# A nanobody on the AraC/XylS-type domain of a Bacteroidota protein: mutations across the interface

## The starting design and how it sits

The target is an HTH araC/xylS-type domain-containing protein from a Bacteroidota bacterium, and the sequence shown may be one domain of a longer protein. Domains of this family are best known as DNA-binding parts of transcription regulators. The binder is a nanobody, a single antibody domain that contacts its target mainly through three loops, CDR1, CDR2 and CDR3.

Every structure and every binding outcome described here is computed; none has been measured.

Target sequence: MKPSKHEHDLVLKAIIEHYTSTQFTAQRLAEIIGITEKRLNDICHTHFGKTPARLIQNYRIQRALEYHAEMGEENFNCILVGFDNHRRYVTALKKYRSTLKQ

Starting nanobody sequence: QVQLVESGGGLVQPGGSLRLSCAASGFTSIGIMPGWYRQAPGKQRELVARFLGRNIILYADSVKGRFTISGDNAKNTVYLQMNSLKPEDTAVYYCNAREVTASGNITYEDYWGQGTQVTVSS

Predicted complex (target, then binder):
Amino acid sequence: MKPSKHEHDLVLKAIIEHYTSTQFTAQRLAEIIGITEKRLNDICHTHFGKTPARLIQNYRIQRALEYHAEMGEENFNCILVGFDNHRRYVTALKKYRSTLKQ
Amino acid sequence: QVQLVESGGGLVQPGGSLRLSCAASGFTSIGIMPGWYRQAPGKQRELVARFLGRNIILYADSVKGRFTISGDNAKNTVYLQMNSLKPEDTAVYYCNAREVTASGNITYEDYWGQGTQVTVSS
């Protein structure tokens, strides 16, 4: 069954609402919107060209960069945007920046 | 088309209070993250307070403890309660809304109001 615009919007809304929780994973996203992880993968591939985990990770990084631009880096803690450890945050940030070529 | 209209600015003495309102209309279906910025003459526009997510609010250090951002979803309105105002708070205050675009990944659009003047002077 092809993903719809409604399902696209449900995925985005769930990410916007829950991304700050360190317990929010692709599995939890699928649970929240009431679909299987397989269907979530299909939706995310079709509409965003990315896995659900990557989409969540990128959204978290965007919010971290927004924090840095507004508040500076000194008091930032990656838990604020839903990363449960610093290594994951650093890896995700490096990957995000490499895709921007900046 | 999203429109943001600020109100509640004015002239107030140091130590006084004002409440700014921002009425929003024309939203699409995906969530909007509102915020307040200000710009004093000759200075860069700066963050005052904003929602970063549903559960996270950012405040500029210069306003922490004095200003409070809040929202009324039923009215599509965001507020800035400003207490203990100082001459340094004199600025044009702008409502901002960030809307995640349908592309969903990394991009969002900023919408800005026209601004409301706040002047703190004896």

Residue numbers count straight along each chain as shown, not by an antibody numbering scheme.

In the starting model, the nanobody lies across several target helices. From CDR1, binder Ile30 rests on target Asp9 and Leu12. From CDR2, binder Arg54 forms a salt bridge with target Glu17, Ile56 sits against target Thr20 and Leu80, and Leu58 covers target Tyr67 and Met71. The backbone of binder Leu52 hydrogen-bonds to target Tyr19, while its side chain lies on target Glu66 and Tyr67.

CDR3 supplies a second charged contact: binder Arg98 pairs with target Glu66 and Glu70. Nearby, binder Val100 meets target Ile16, Asn105 hydrogen-bonds to target Asn58, and the backbone of Ile106 hydrogen-bonds to target Gln62. Two framework residues, Tyr37 and Leu47, lie against target Glu70, and Tyr37 also hydrogen-bonds to it. The site is thus a mixture of greasy patches and charged groups, and both kinds of contact are tested below.

## The CDR2 tip, and CDR3 beside Lys50

The first mutant carries asparagine in place of Gly53 and glutamate in place of Asn105. It is expected to be a far stronger binder than the starting design, and it becomes the baseline. Gly53 only grazes target Tyr19, whereas the side chain of Asn53 hydrogen-bonds to the backbone of target Glu17 and to target Thr20. Glu105 keeps the hydrogen bond to target Asn58 and adds a salt bridge with target Lys50. An acid facing a lysine is a sensible match, but the binder also shifts its pose, and the two mutations are not separated. Elsewhere, binder Ala102 now reaches target Leu12 and Phe48, while Arg98 gives up its salt bridge with target Glu70 and lies close to the like-charged target Arg63.

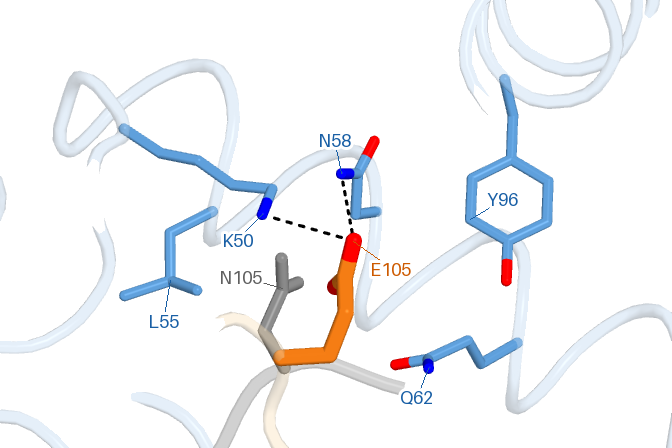
Close-up of glutamate in place of Asn105, with the old side chain in gray, the new one in orange and target residues Lys50, Leu55, Asn58, Gln62 and Tyr96 in blue. Dashes in these pictures mark polar contacts in a single prediction; a bond that most other predictions lack is treated as absent in the text.

The next mutant has tyrosine in place of Arg50, proline in place of Arg54 and tryptophan in place of Gly104. Its predicted affinity is far lower, so the baseline is retained. Tyr50 gains a hydrogen bond to target Glu66, and Trp104 lies on target Phe48. Against that, Pro54 still touches target Glu17 but cannot form the salt bridge that Arg54 makes, and the backbone hydrogen bond from Gly104 to target Lys50 disappears. Binder Tyr37 also loses its hydrogen bond to target Glu70. The missing charge pair at Glu17 is a plausible part of the cost, though three mutations arrive together.

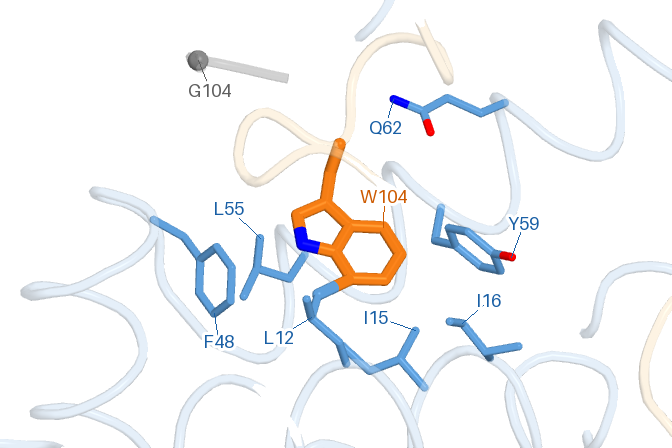
Close-up of tryptophan in place of Gly104, with the old binder laid onto the new pose and target residues Leu12, Ile15, Ile16, Phe48, Leu55, Tyr59 and Gln62 drawn.

## Arginines 50 and 98, and the loops around them

Methionine in place of Arg50, methionine in place of Arg98 and tryptophan in place of Ala102 make up another mutant, which scores far below the baseline and is not carried forward. Trp102 keeps the contacts of Ala102 with target Leu12 and Phe48 and extends to Leu55. Met98, however, has no lasting contact with the target, where Arg98 forms a salt bridge with target Glu66. The pose shifts as well, and binder Asn53 loses its hold on target Glu17. Methionine has no charge to offer Glu66, which probably hurts, but the separate effects cannot be told apart.

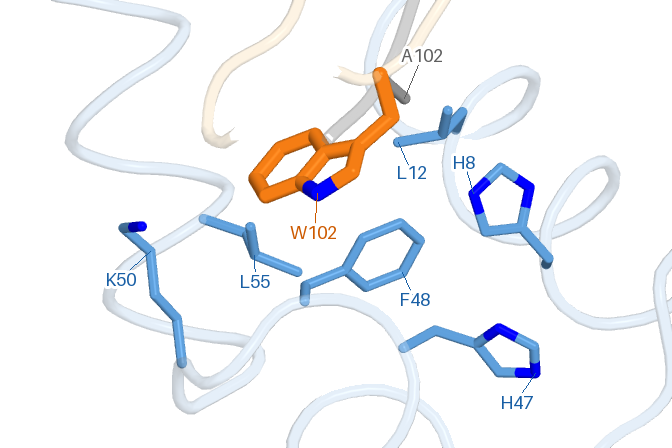
Close-up of tryptophan in place of Ala102, with target residues His8, Leu12, His47, Phe48, Lys50 and Leu55 drawn.

A mutant with serine in place of Leu52 and leucine in place of Gly104 is, by the model, much less likely to bind; the baseline stands. In that baseline, Leu52 lies against target Tyr67 and Leu80, and its backbone hydrogen-bonds to target Tyr19. Gly104 contributes a backbone hydrogen bond to target Lys50. The mutant has no dependable predicted placement, so its new contacts cannot be read. Serine is smaller and more polar than leucine and would be expected to suit the greasy part of this surface less well.

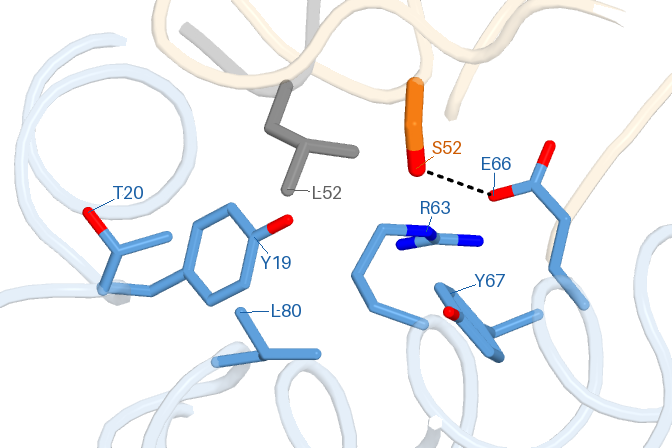
Close-up of serine in place of Leu52, with target residues Tyr19, Thr20, Arg63, Glu66, Tyr67 and Leu80 drawn.

With tyrosine in place of Ile30 and phenylalanine in place of Arg50, predicted binding is greatly reduced, and the baseline does not change. Ile30 nestles among target Asp9, Leu12 and Lys13, while Arg50 just reaches target Tyr67. Here too the model fails to settle on one way of docking, so there are no reliable new contacts to compare. Both replacements are bulky aromatics, but the available contacts do not show which one does the damage.

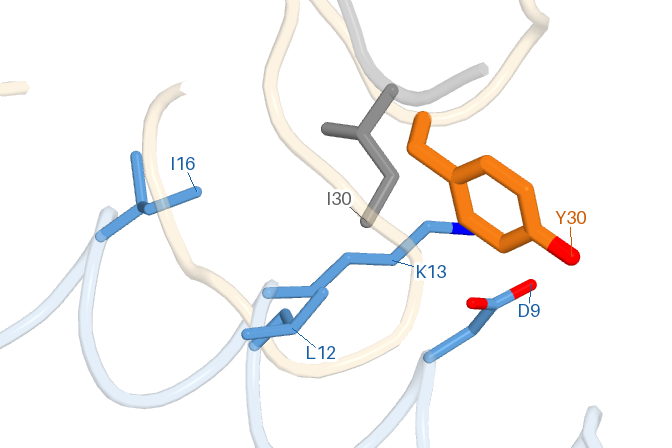
Close-up of tyrosine in place of Ile30, laid onto the earlier design's pose, with target residues Asp9, Leu12, Lys13 and Ile16 drawn.

## The far end of CDR3, over Tyr59 and Arg63

The mutant with alanine in place of Val100 and leucine in place of Tyr108 is more likely to bind, by the model, and the gain is plain; it becomes the new baseline. Ala100 touches target Leu12 and Ile16 as lightly as valine does. Leu108 gives up the hydrogen bond that Tyr108 makes to target Tyr59, yet still covers target Tyr59 and Arg63. Meanwhile, unchanged binder Arg50 gains a salt bridge with target Glu70, and Leu52 moves off target Tyr67. That new charge pair may help, but the contacts at the two mutated positions do not themselves explain the improvement.

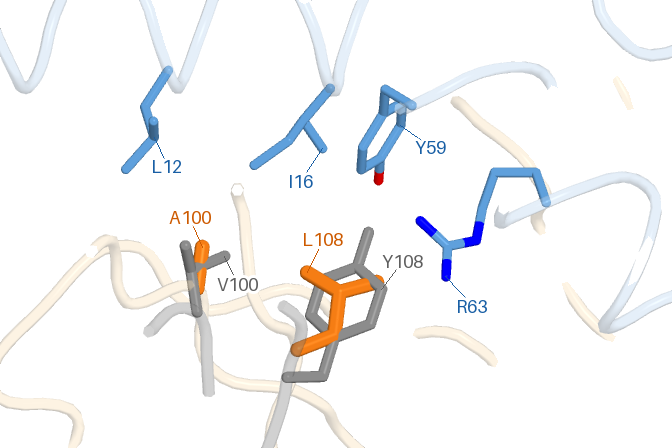
Close-up of leucine in place of Tyr108 and alanine in place of Val100, with target residues Leu12, Ile16, Tyr59 and Arg63 drawn.

Tyrosine in place of Arg98 is next combined with phenylalanine in place of Leu108. This mutant is expected to be a far weaker binder, and the baseline is kept. Before the change, Arg98 pairs with target Glu66 and Glu70, and Leu108 rests on target Tyr59 and Arg63. Afterwards, the predicted position of the nanobody is too uncertain to interpret. Tyrosine lacks the positive charge that answers those two acids, a likely but unisolated reason for the drop.

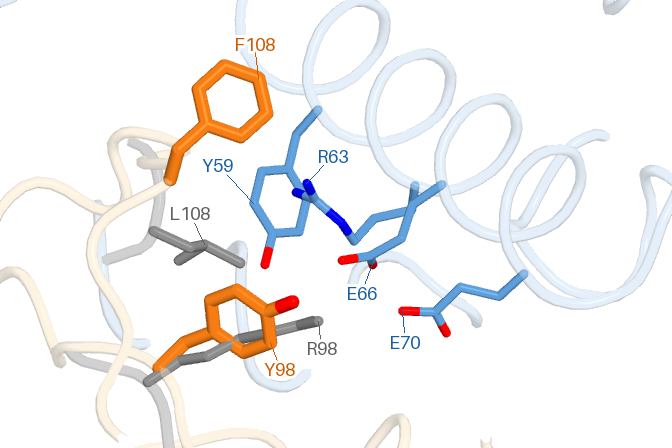
Close-up of phenylalanine in place of Leu108 and tyrosine in place of Arg98, laid onto the earlier design's pose, with target residues Tyr59, Arg63, Glu66 and Glu70 drawn.

## The middle of CDR2, facing Tyr67 and Leu80

One mutant pairs methionine in place of Arg50 with glycine in place of Leu52. It scores below the baseline, which therefore remains in use. Met50 finds target Tyr67 but loses the salt bridge between Arg50 and target Glu70. Gly52 makes backbone hydrogen bonds to target Tyr19 and Tyr67, but has no side chain to cover target Leu80 as leucine does. Losing both a charge pair and a greasy contact fits the weaker prediction, without showing which matters more.

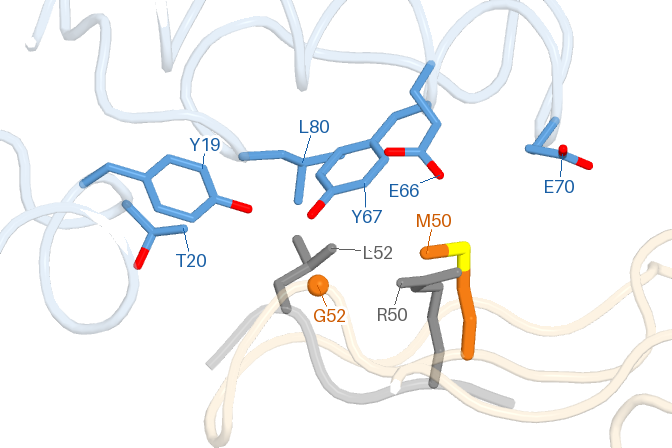
Close-up of glycine in place of Leu52 and methionine in place of Arg50, with target residues Tyr19, Thr20, Glu66, Tyr67, Glu70 and Leu80 drawn.

Phenylalanine in place of Leu52 and isoleucine in place of Glu105 also lower the predicted affinity, and the baseline holds. Phe52 spreads over target Arg63, Glu66, Tyr67 and Val81, and its backbone hydrogen-bonds to Arg63. Ile105 merely skims target Lys50 and Gln62, where Glu105 has a salt bridge with Lys50 and a hydrogen bond to target Asn58. Binder Arg50 and Asn53 also lose their polar contacts with target Glu70 and Glu17. An uncharged isoleucine cannot replace the acid opposite Lys50, so the broader contact of Phe52 may not make up for what is lost.

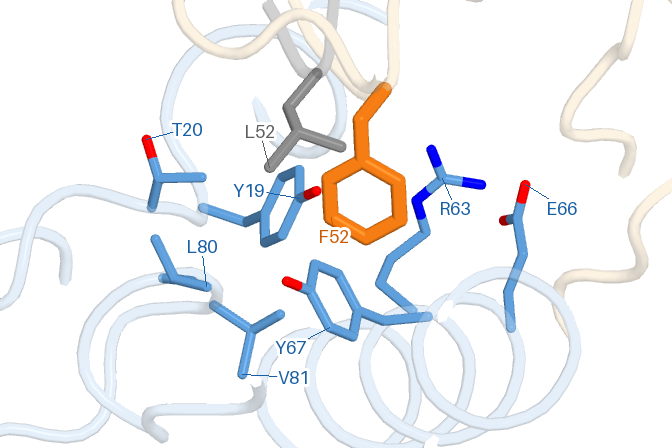
Close-up of phenylalanine in place of Leu52, with target residues Tyr19, Thr20, Arg63, Glu66, Tyr67, Leu80 and Val81 drawn.

Valine in place of Ile32, glutamine in place of Leu58 and isoleucine in place of Leu108 form a mutant whose predicted binding is far poorer, leaving the baseline as it was. Position 32 has no steady target contact with either residue. Leu58 sits firmly on target Tyr67, while Gln58 only brushes Tyr67 and Met71. Ile108 likewise has a looser hold on target Tyr59 and Arg63 than leucine. Glutamine's polar side chain is probably a poorer match for the greasy surface, though the mutations are not tested apart.

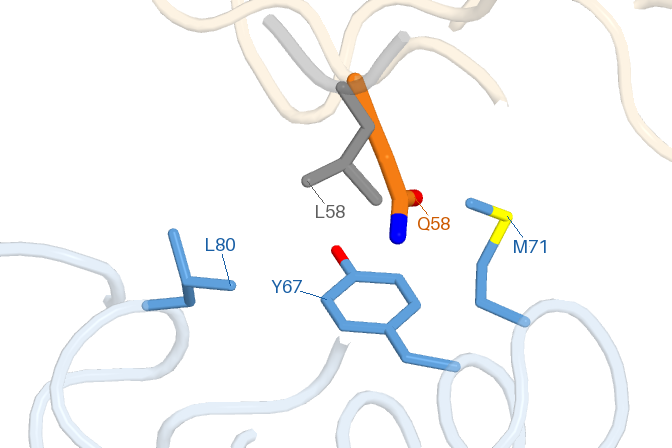
Close-up of glutamine in place of Leu58, with target residues Tyr67, Met71 and Leu80 drawn.

## The CDR2 tip against Glu17

The following mutant contains glutamine in place of Asn53, arginine in place of Ala100 and lysine in place of Gly104. By the model it is much less likely to bind, and the baseline is unchanged. Gln53 still hydrogen-bonds to the backbone of target Glu17, and now to that of Ile16, but not to target Thr20. Arg100 forms a salt bridge with target Glu66 while lying against the like-charged target Arg63. The pose shifts, and binder Arg50 loses its salt bridge with target Glu70. Crowding another positive charge near Arg63 may be unfavorable, although the pose shift prevents a clean assignment.

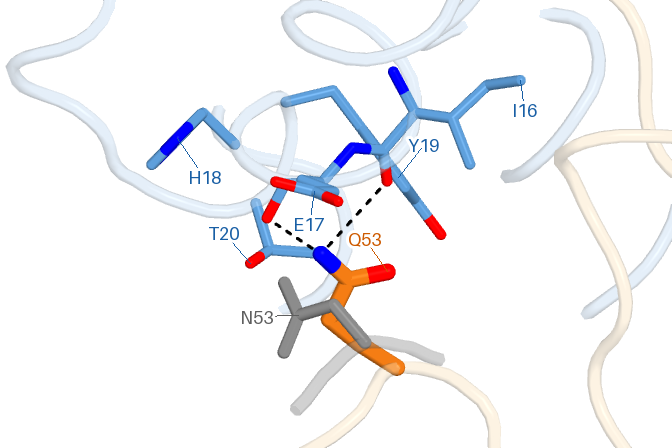
Close-up of glutamine in place of Asn53, with target residues Ile16, Glu17, His18, Tyr19 and Thr20 drawn.

Glutamate in place of Asn53, together with valine in place of Gly104, gives a mutant that scores far below the baseline and is set aside. Glu53 lies against target Ile16, Glu17 and Tyr19, but the hydrogen bonds made by Asn53 are gone. So are the salt bridges from binder Arg54 to target Glu17 and from binder Arg50 to target Glu70. Val104 does offer a backbone hydrogen bond to target Lys50. Placing an acid beside target Glu17 brings like charges together, a probable handicap.

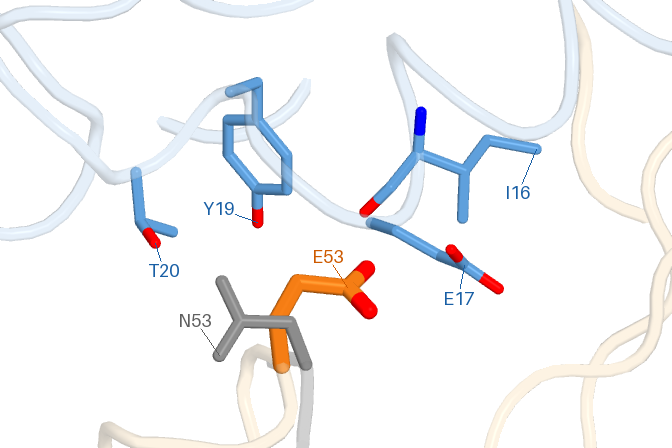
Close-up of glutamate in place of Asn53, with target residues Ile16, Glu17, Tyr19 and Thr20 drawn.

## CDR1 over Ile16, with CDR3 in partnership

Proline in place of Gly31, alanine in place of Ile32 and aspartate in place of Glu105 bring a plain improvement in predicted binding, and this mutant is the new baseline. Pro31, like the glycine, has no steady target contact. Ala32 rests on target Ile16, which Ile32 does not, and neighboring binder Ile30 reaches Ile16 too. Binder Met33 now lies on target Arg63. Asp105 retains the salt bridge with target Lys50 and the hydrogen bond to target Asn58, while resting more closely on Asn58. The extra contact around Ile16 may contribute, but the share of each mutation is unknown.

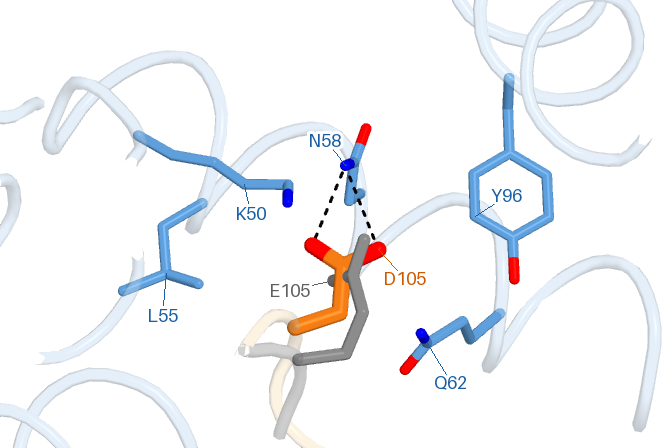
Close-up of aspartate in place of Glu105, with target residues Lys50, Leu55, Asn58, Gln62 and Tyr96 drawn.

When tyrosine takes the place of Met33 and phenylalanine the place of Ile106, predicted binding is essentially unchanged, and the baseline stays. Tyr33 leaves target Arg63 for Ile16 and Glu17, with a hydrogen bond to Glu17. Phe106 keeps the backbone hydrogen bond to target Gln62 and remains among greasy residues, exchanging Ile15-and-Leu55 company for Ile15, Ile16 and Phe48. Meanwhile, the backbone hydrogen bond from binder Arg54 to target Glu17 is lost. Gains and losses may roughly cancel.

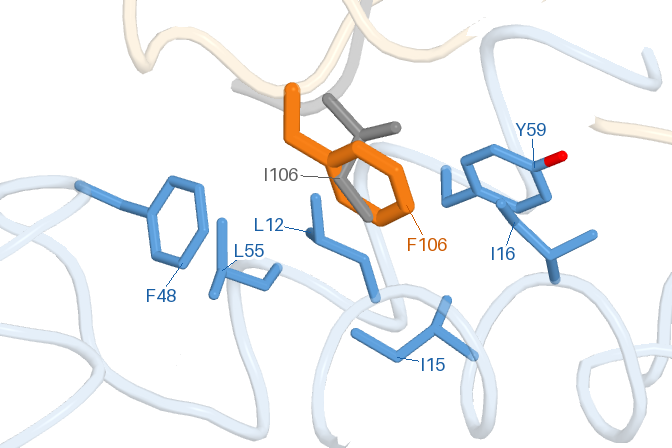
Close-up of phenylalanine in place of Ile106, with target residues Leu12, Ile15, Ile16, Phe48, Leu55 and Tyr59 drawn.

Tyrosine in place of Ile30 returns in another mutant, this time with histidine in place of Asn53. It is expected to be a weaker binder, so the baseline continues. Tyr30 hydrogen-bonds to target Glu17 and touches target Lys13 and Ile16, but leaves Asp9 and Leu12. His53 preserves the hydrogen bond to the Glu17 backbone and loses the one to target Thr20. Binder Ala32 also comes away from target Ile16. The lost greasy contact with Leu12 may count against tyrosine, but histidine's share is unresolved.

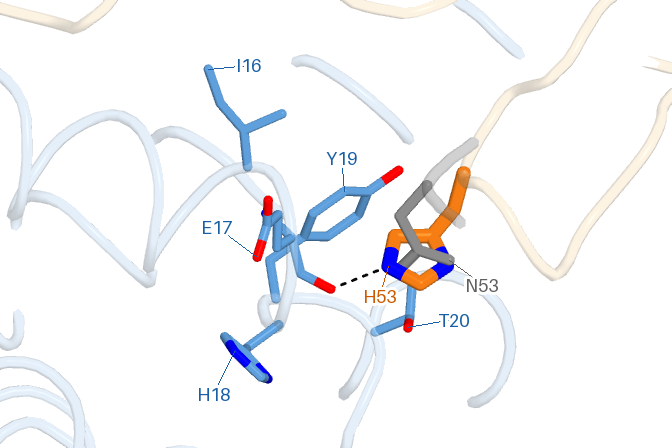
Close-up of histidine in place of Asn53, with target residues Ile16, Glu17, His18, Tyr19 and Thr20 drawn.

## Position 105 again, and the CDR2 surface

Arginine in place of Asn55 and tyrosine in place of Asp105 leave the mutant level with the baseline in predicted affinity, and it is not adopted. Arg55 has the same glancing contact with target Glu17 as asparagine. Tyr105 gives up the salt bridge with target Lys50 and the hydrogen bond to Asn58, but stays against both residues and adds target Tyr96. Aromatic contact with Tyr96 may compensate for the lost charge pair.

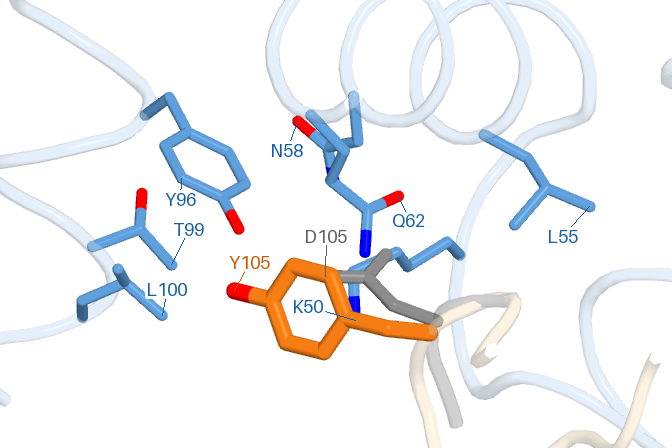
Close-up of tyrosine in place of Asp105, with target residues Lys50, Leu55, Asn58, Gln62, Tyr96, Thr99 and Leu100 drawn.

A mutant with leucine in place of Asn53, valine in place of Thr101 and aspartate in place of Ser103 has far lower predicted affinity than the baseline, which is kept. Leu53 touches target Glu17, Tyr19 and Thr20 but makes none of asparagine's hydrogen bonds. Positions 101 and 103 have no steady target contact before or after. Binder Arg54 also loses its contacts with Glu17, even as Arg98 regains a salt bridge with target Glu70. Leucine cannot hydrogen-bond through its side chain, which probably makes it a poor substitute here.

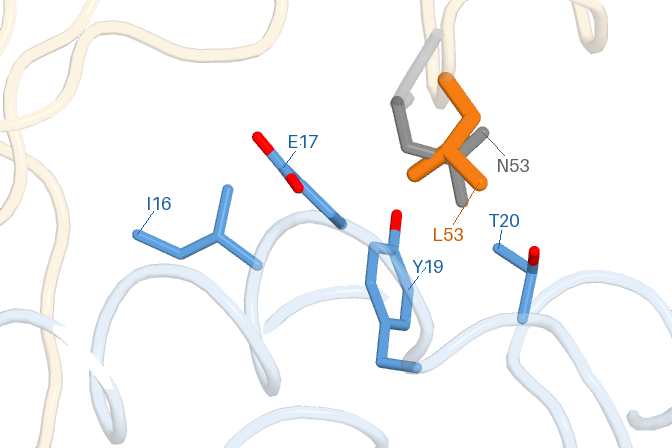
Close-up of leucine in place of Asn53, with target residues Ile16, Glu17, Tyr19 and Thr20 drawn.

Tyrosine in place of Leu52, alanine in place of Leu58 and serine in place of Asp105 produce no real change in predicted binding, and the baseline remains. Tyr52 hydrogen-bonds to target Glu70 and to the backbone of Tyr67, and lies across Arg63, Glu66 and Tyr67. Ala58 swaps target Tyr67 and Leu80 for Met71, while Ser105 loses the salt bridge and has only slight contact with Lys50. The new contacts of Tyr52 may offset these losses.

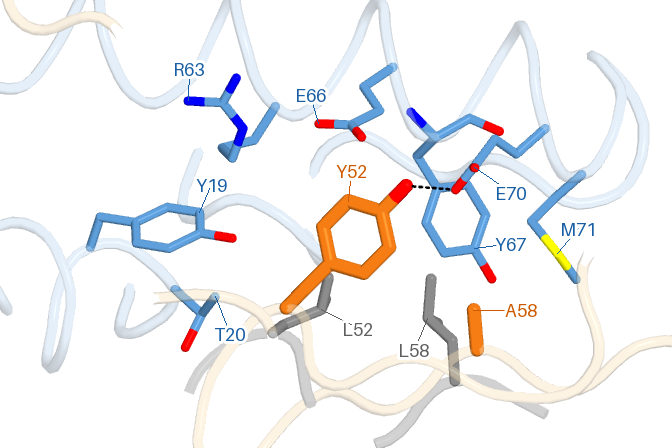
Close-up of tyrosine in place of Leu52 and alanine in place of Leu58, with target residues Tyr19, Thr20, Arg63, Glu66, Tyr67, Glu70 and Met71 drawn.

Asparagine in place of Arg50, methionine in place of Leu52 and leucine in place of Arg98 give a mutant that is, in the model's view, a far weaker binder; the baseline is not replaced. Its Arg98 forms a salt bridge with target Glu66, its Leu52 covers target Leu80, and its Arg50 only just meets target Glu70. The mutant's docking is left unresolved, so no new contacts can be trusted. Leucine cannot supply the charge that Arg98 offers Glu66, a likely contributor to the fall.

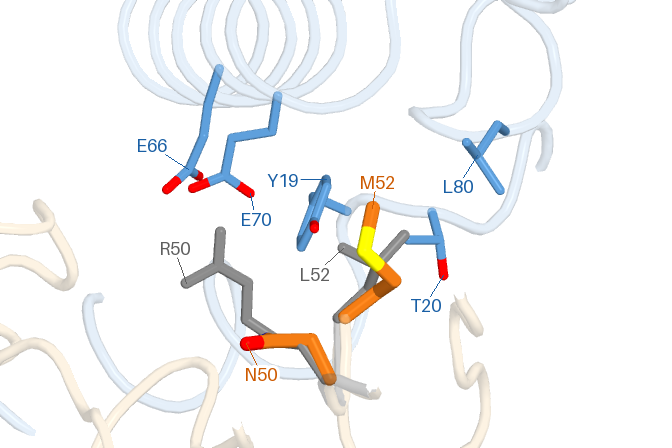
Close-up of methionine in place of Leu52 and asparagine in place of Arg50, laid onto the earlier design's pose, with target residues Tyr19, Thr20, Glu66, Glu70 and Leu80 drawn.

## The best design and what this target wants

The best design overall is the mutant that introduced Pro31, Ala32 and Asp105 on top of Asn53, Ala100 and Leu108. It is predicted to bind far better than the starting design, with a confidently modelled interface.

Final nanobody sequence: QVQLVESGGGLVQPGGSLRLSCAASGFTSIPAMPGWYRQAPGKQRELVARFLNRNIILYADSVKGRFTISGDNAKNTVYLQMNSLKPEDTAVYYCNAREATASGDITLEDYWGQGTQVTVSS

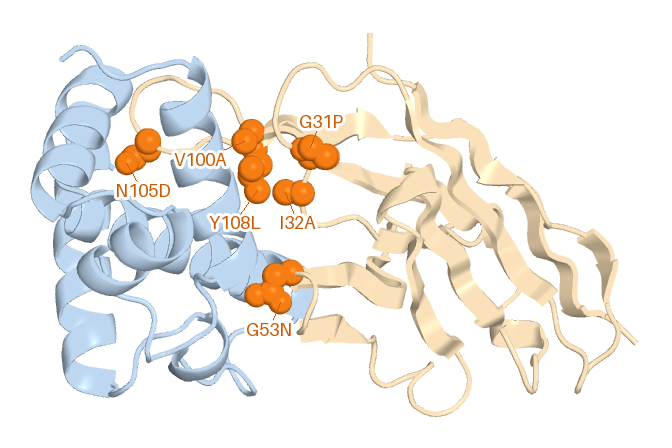
The whole final complex, with the target in pale blue, the binder in pale orange and the side chains that differ from the start as orange spheres.

Every mutant combined at least two mutations, so these lessons describe what the predictions favor, not the proven effect of any single residue.

At the CDR2 tip, the predictions favor asparagine at binder position 53, a small polar side chain that hydrogen-bonds to the target's Glu17 backbone and Thr20. Glutamine, glutamate, histidine and leucine all appear in weaker mutants; an added acid beside Glu17 looks especially unsuitable.

In CDR3, arginine at position 98 is the favored partner for target Glu66. Methionine, tyrosine and leucine there all accompany large predicted losses. Opposite target Lys50, an acid at position 105 features in both improvements that altered this position, but it is not strictly required: tyrosine and serine occur in mutants that hold level, with other changes present. Leucine at 108 suits the surface of target Tyr59 and Arg63, whereas mutants with phenylalanine or isoleucine there fare far worse.

The greasy contacts need side chains that fit. Isoleucine at position 30 is favored over tyrosine near target Leu12, and small alanine at 32 sits well by target Ile16. Position 106 appears to accept either isoleucine or phenylalanine over the target's greasy patch. At 52, leucine is a sound choice by target Leu80; tyrosine may be tolerated, while serine, glycine, phenylalanine and methionine appear only in weaker mutants. At 58, leucine or perhaps alanine looks safer than glutamine.

Finally, the predictions give no support for replacing Arg50 or for placing a larger side chain at Gly104, since every mutant that does either is weaker. The cautious recipe is to keep the charge pairs, keep the greasy contacts snug, and avoid exchanging either for bulk alone.